# A minibinder against a betaproteobacterial cytochrome c domain protein

An isoleucine flanked by prolines sits in a loop of the target, a cytochrome c domain-containing protein from Betaproteobacteria. The rest of the site is mostly helical, mixing charged and hydrophobic side chains. The binder has 78 residues and three helices. All structures and binding outcomes here come from computation, and none is an experimental measurement.

Target sequence: MEMEEVDARLRALELRAVAQTTAIAVLLHEQPNAAAKLHMVTKHLVDAPPIPMSDEDLVKVAAYIQSMLGGPWID

Starting binder sequence: SLEELIEIVEKMSDKIDKAIASGLKDPKLKKEIEEMLEDVEKNVAGLPKKPSTPSEKRVQILITIAITKMYIIIALIN

The two are predicted to dock like this:
Amino acid sequence: MEMEEVDARLRALELRAVAQTTAIAVLLHEQPNAAAKLHMVTKHLVDAPPIPMSDEDLVKVAAYIQSMLGGPWID
Amino acid sequence: SLEELIEIVEKMSDKIDKAIASGLKDPKLKKEIEEMLEDVEKNVAGLPKKPSTPSEKRVQILITIAITKMYIIIALIN
Repeated sequence: MEMEEVDARLRALELRAVAQTTAIAVLLHEQPNAAAKLHMVTKHLVDAPPIPMSDEDLVKVAAYIQSMLGGPWID
Repeated sequence: SLEELIEIVEKMSDKIDKAIASGLKDPKLKKEIEEMLEDVEKNVAGLPKKPSTPSEKRVQILITIAITKMYIIIALIN
């Protein structure tokens, strides 16, 4: 598999991930206890990551997930 | 291999899209996602802590995010 194909597939997945995060955030606002459930999942991720990750990358992933609660990032 | 990991993420993304399209209200998808997570976690258990290339790092981050989204979806589906 050529590097141009790899980059194109990864870029497509990254864009889909952004769209999916936004959609899930909208659906979260319809759910009771959504913040508590999201915090529990985030804590599990930090305590027992499914893939070994550097602390730097783990912090970034955890912040990305918390953004689903309407995190601090606004244009 | 990198291609196998990319294919795993693509399959996970497809399932996440279906769950979103259902409004997180389809218990059949909940079961399918639980089964996919078990399989994915087995497939990634041996991955090294430090990726060898930037592309490997990108895909490892994508897999981690996808797994986490699937856990969130499972927790939200009734």

Each variant mutates the current lead, meaning the best binder so far, and is compared with it.

## Along the target's first helix

The first variant combines S13A in helix 1 with K69Q in helix 3. Binder S13 makes backbone hydrogen bonds with target R16 and Q20, while K69 bonds to target T21 and the A17 backbone and lies against I24 and M68. Predicted binding is unchanged, so the starting design stays. A13 keeps the Q20 bond and Q69 keeps the lysine's hydrogen bonds, suggesting that these need no positive charge.

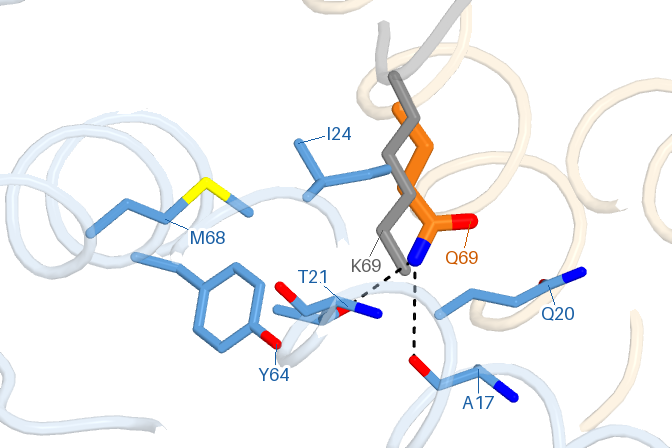
K69Q near target A17, Q20, T21 and I24, with the old side chain gray, the new one orange and target residues blue. In every panel, a dashed line is a polar contact in that particular model; the text counts only contacts that most of the models share.

E3M and G23M replace a helix 1 glutamate touching target M1 and a loop glycine that grazes target L27. The predicted effect is neutral, and neither is kept. M23 now rests on L27, but M3 only brushes the target, so these edge positions seem to offer little.

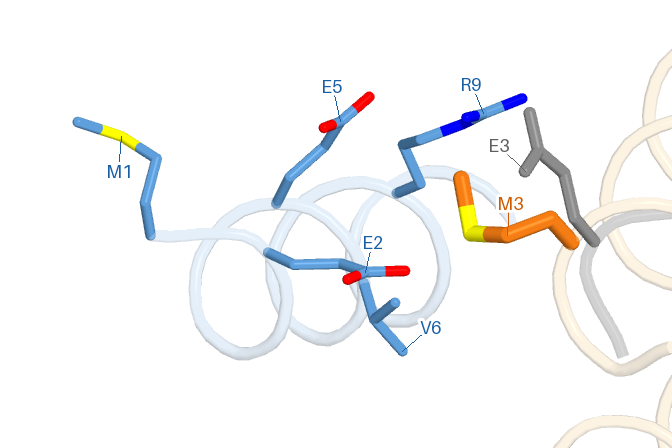
E3M beside target M1, E2, V6 and R9.

K49Q alters a loop lysine lying on target P52, and L62F a helix 3 leucine against target L13 and E14. The variant is computed to bind about as well as the current lead, which stays. Q49 still meets P52, and F62 trades L13 for L10.

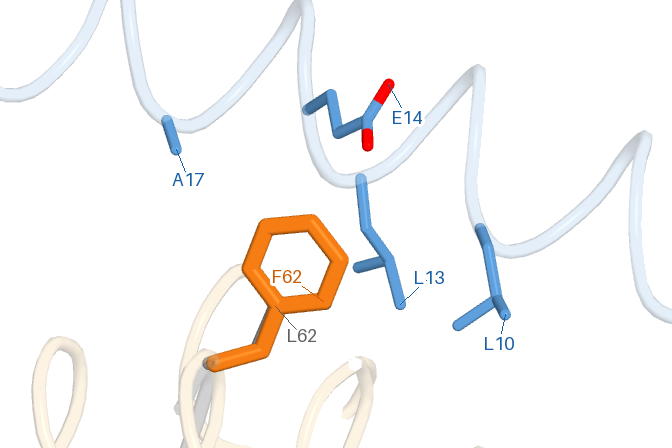
L62F among target L10, L13, E14 and A17.

L62F is next paired with A75R, at a helix 3 alanine just within reach of target K37. Predicted binding again holds level, and both are dropped. F62 covers target L10, L13 and E14, and R75 reaches V41. Position 62 apparently accepts a ring without profiting from it.

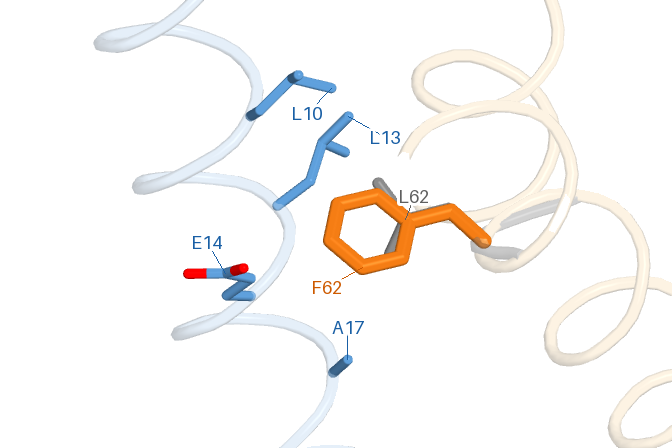
L62F, from the variant with A75R, facing target L10, L13 and E14.

## The middle and ends of helix 3

S13A, at the serine bonded to target R16 and Q20, now accompanies T64I, at a helix 3 threonine against target P50 and M53. Predicted binding is improved, and this becomes the current lead. I64 contacts target I51, M53 and V61, while binder K69 shifts its hydrogen bonding to target Q20. Replacing a hydroxyl with hydrocarbon plausibly suits this greasy patch, although T64I is never tested alone.

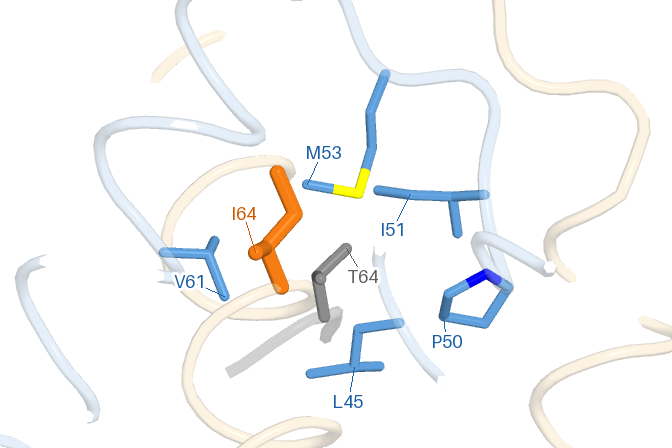
T64I among target P50, I51, M53 and V61.

D17N changes a helix 1 aspartate that forms a salt bridge with target R16 and bonds to Q20. It comes with K69Y, at the lysine touching target Q20 and I24. This variant is a poorer predicted binder and is discarded. N17 keeps the Q20 bond but loses the salt bridge. Y69 bonds to target T21 and packs broadly, yet binder I73 loses target I24. Either the missing charge or crowding by the ring could be responsible.

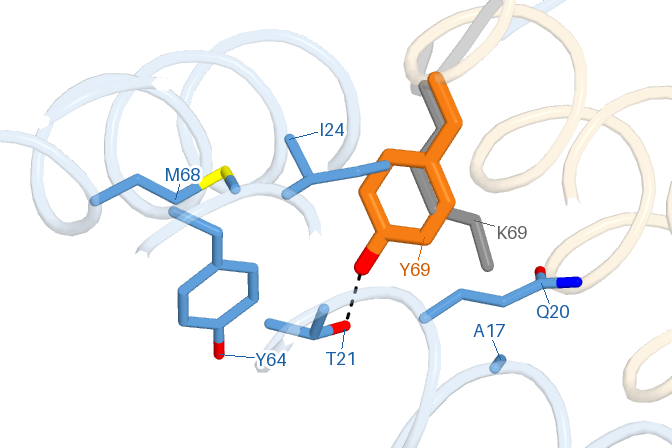
K69Y beside target Q20, T21, I24 and M68.

V44A shortens a helix 2 valine on target I51, and I72D replaces a helix 3 isoleucine against target L38, V41 and M68. The pair is predicted to bind far more weakly and is not kept. A44 hardly reaches the target's loop, and D72 retains only L38. A carboxylate among hydrophobic side chains is probably costly, and the smaller alanine may add to the loss.

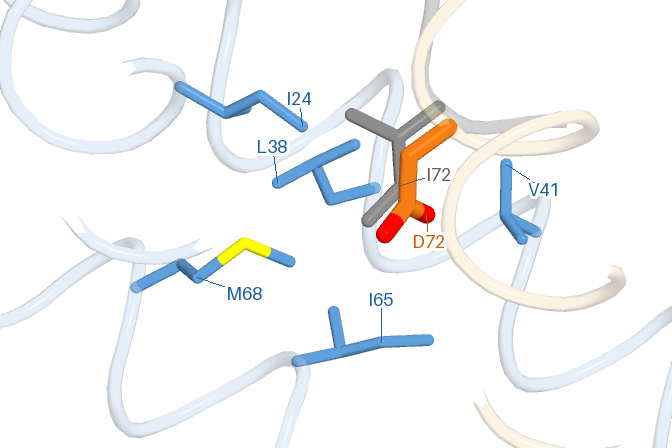
I72D facing target L38, V41 and M68.

R58E and V59S lie early in helix 3, where both original residues touch target L10 and R58 forms salt bridges with target D7 and E14. Predicted binding is reduced, so the current lead stands. E58 puts a negative charge close to E14, and S59 nearly loses L10. Repulsion and thinner packing are both likely contributors.

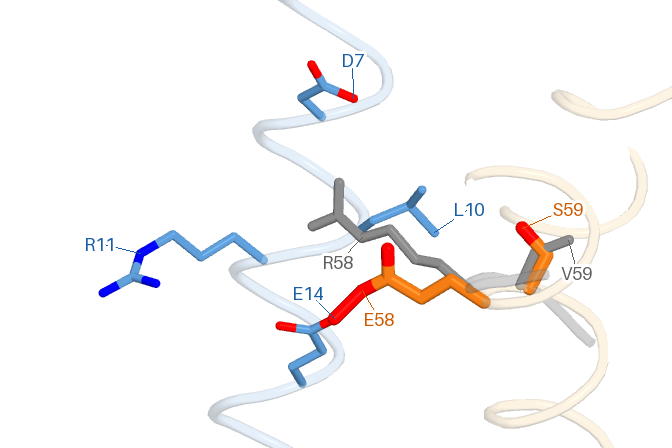
R58E and V59S opposite target D7, L10 and E14.

At the far end of helix 3, I73Y replaces a contact with target I24, and L76H a leucine against target L28 and Q31. The predicted effect is strongly negative, and both are left behind. Y73 finds no stable partner. H76 keeps Q31 and makes a backbone hydrogen bond with target K37, but leaves L28. That bond seemingly cannot repay the lost hydrophobic packing.

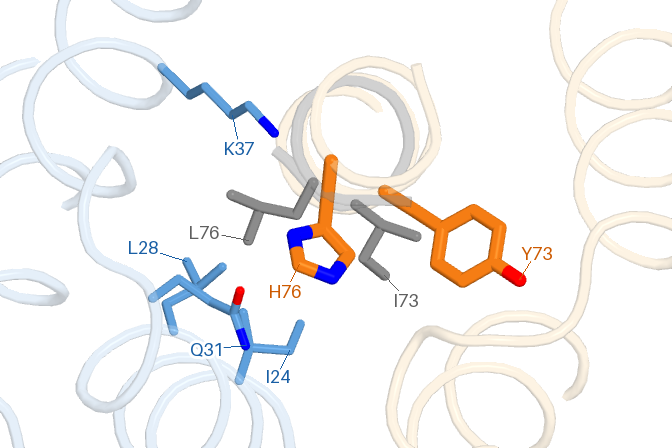
L76H and I73Y near target I24, L28, Q31 and K37.

## Around target I24 and I51

E56G changes a helix 3 glutamate with no lasting target contact, while K69Q revisits the lysine on target Q20 and I24. The combination is computed to be favorable and becomes the current lead. Q69 keeps I24 and hydrogen-bonds to target T21, Y64 and the A17 backbone; G56 makes no steady contact. An amide, able to donate and accept hydrogen bonds, may suit these polar partners. However, K69Q with S13A gave no predicted gain earlier, so the benefit may depend on binder I64 or come from E56G.

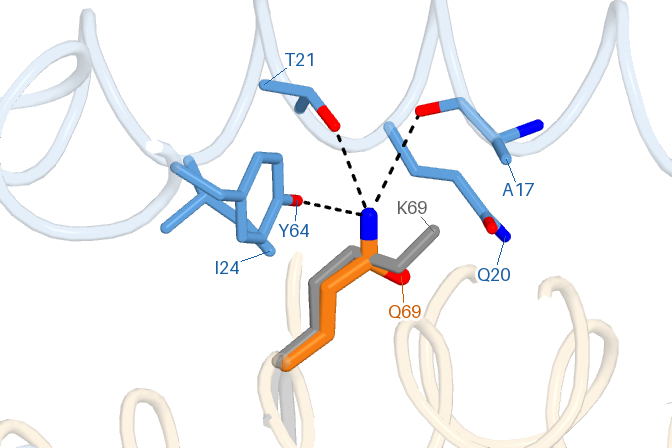
K69Q among target A17, T21, I24 and Y64.

L24Q alters a loop leucine on target L27, and I72L the isoleucine now touching target L38 and M68. Predicted binding is reduced, and neither is adopted. Q24 adds a hydrogen bond to target Q31, and L72 spreads onto target I24, L28 and V41. Meanwhile binder T68 and Q69 both lose target Y64. Leucine's different branching may unsettle its neighbours, but the contacts give no firm explanation.

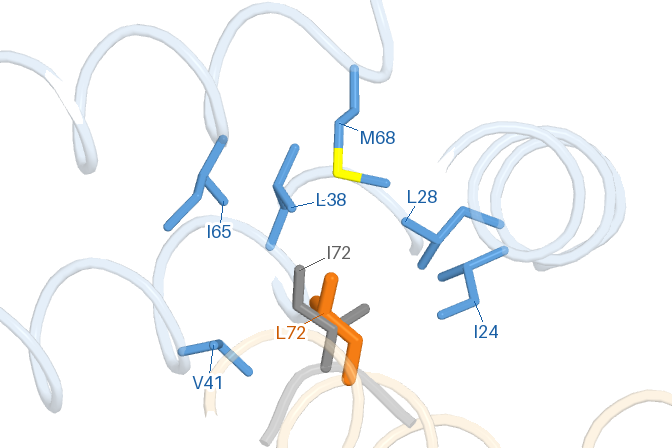
I72L among target I24, L28, L38, V41 and M68.

L5Q changes a helix 1 residue without steady target contact, and I63L a helix 3 residue that only skims target I51. The variant is predicted to bind more tightly and takes over as the current lead. Q5 stays off the target. L63 settles against I51, as does binder I67, while binder I64 lets go of it and Y71 gains target P50. A better fit around this loop is a plausible cause, though L5Q may contribute indirectly.

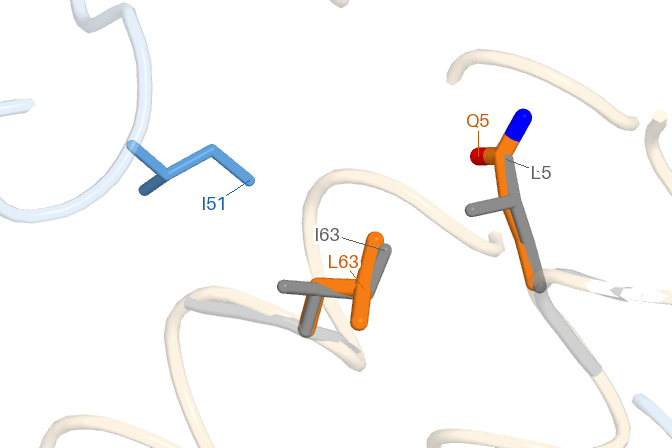
I63L and L5Q, shown with target I51.

## The charged helix and the central face

R58Y replaces the arginine paired with target D7 and E14, and T68L a helix 3 threonine against target L45, Y64 and I65. This is a much poorer predicted binder, and the current lead stays. Y58 hydrogen-bonds to E14 but cannot form salt bridges, and binder positions 68 and 69 lose target Y64. As with R58E, removing the positive charge probably hurts, and leucine may also be too large at 68.

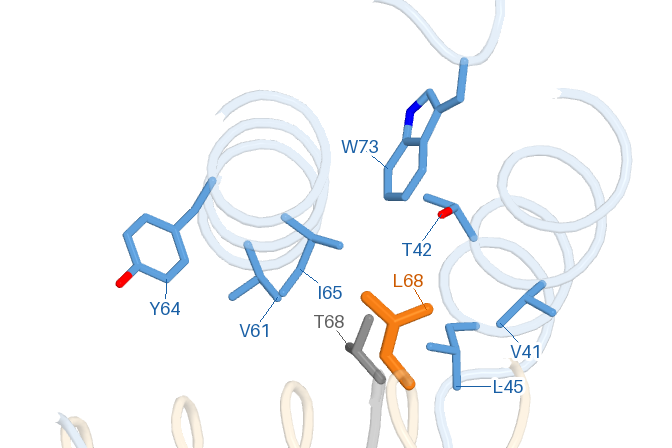
T68L near target V41, L45, Y64 and I65.

A13N enlarges the alanine that makes backbone hydrogen bonds with target R16 and Q20. K49P replaces the loop lysine now on target P52 and M53. The pair is computed to be unfavorable and is dropped. N13 keeps its bonds and adds packing, but P49 loses steady contact and binder L63 slips off target I51. Since glutamine is tolerated at 49, proline's short, rigid ring may be the problem.

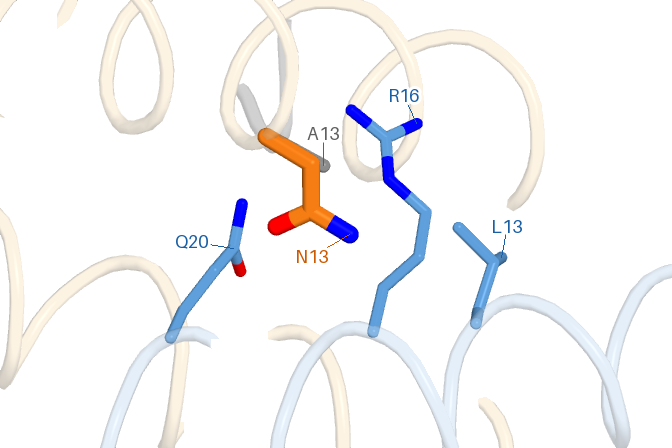
A13N beside target L13, R16 and Q20.

In helix 1, E3G removes the side chain touching target M1, and E10F replaces a glutamate that pairs with target R9 and lies on L13. Predicted binding is unchanged, so neither is carried forward. G3 loses contact, F10 lies against R9 and L13, and binder E7 picks up a salt bridge to R9, which may compensate.

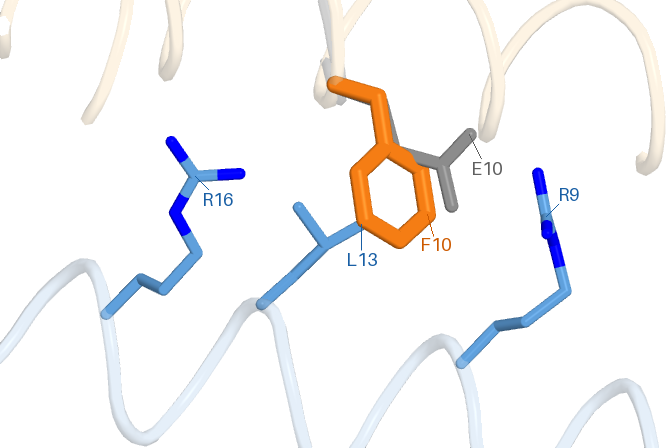
E10F near target R9, L13 and R16.

V44H changes the valine on target I51, and Q69W the glutamine that bonds to target T21 and Y64 and touches I24. Predicted binding is sharply reduced, and the current lead is retained. H44 still meets I51, but binder I67 and Y71 lose their hold on that loop. W69 lies against target T21, I24 and M68 without the hydrogen bonds. As with tyrosine, a ring may crowd position 69, although V44H could share the blame.

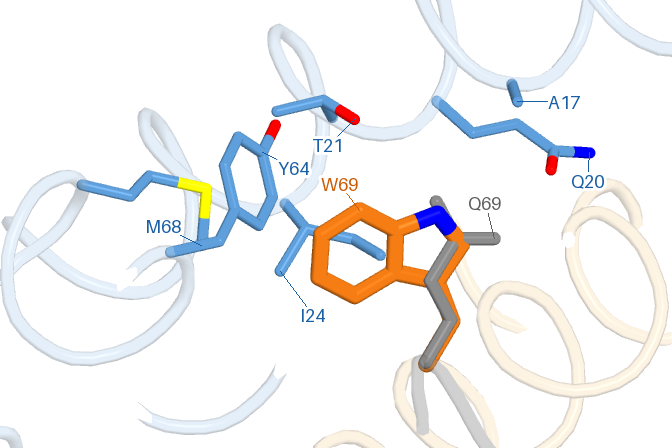
Q69W among target T21, I24, Y64 and M68.

## The whole interface

The best design carries L5Q, S13A, E56G, I63L, T64I and K69Q. It is a far better predicted binder than the start, with a confidently modelled interface.

Final binder sequence: SLEEQIEIVEKMADKIDKAIASGLKDPKLKKEIEEMLEDVEKNVAGLPKKPSTPSGKRVQILLIIAITQMYIIIALIN

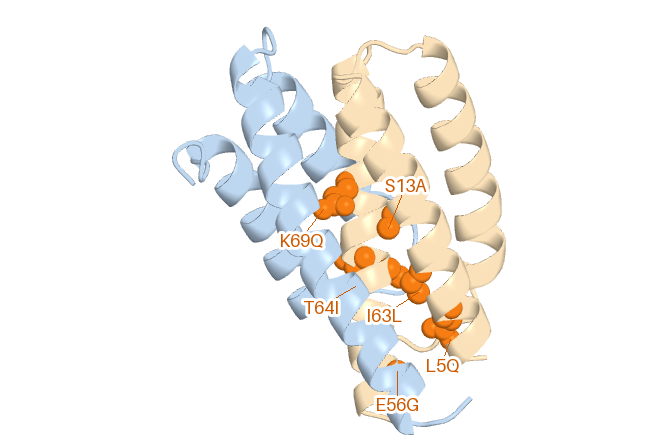
The final complex, with the target pale blue, the binder pale orange and side chains that differ from the start as orange spheres.

Because mutations come in pairs, preferences at single positions are inferences. Along the target's first helix, the predictions favor complementary charges: binder R58 opposite target D7 and E14, and binder D17 opposite target R16. Between them, binder V59 and L62 cover target L10, and a small residue suffices at 13.

Around the target's P50–M53 loop, they favor aliphatic side chains at binder 44, 63 and 64, and a flexible one at 49. In the centre, they favor threonine at binder 68 and glutamine at 69, which bonds to target T21 and Y64. Binder I72, I73 and L76 supply hydrophobic cover for target I24, L28, L38 and M68.

The predictions disfavor variants that remove the positive charge at binder 58, put an aromatic ring at 69 or 73, place an acid at 72, or introduce proline at 49. Extra contacts alone do not reliably improve predicted binding.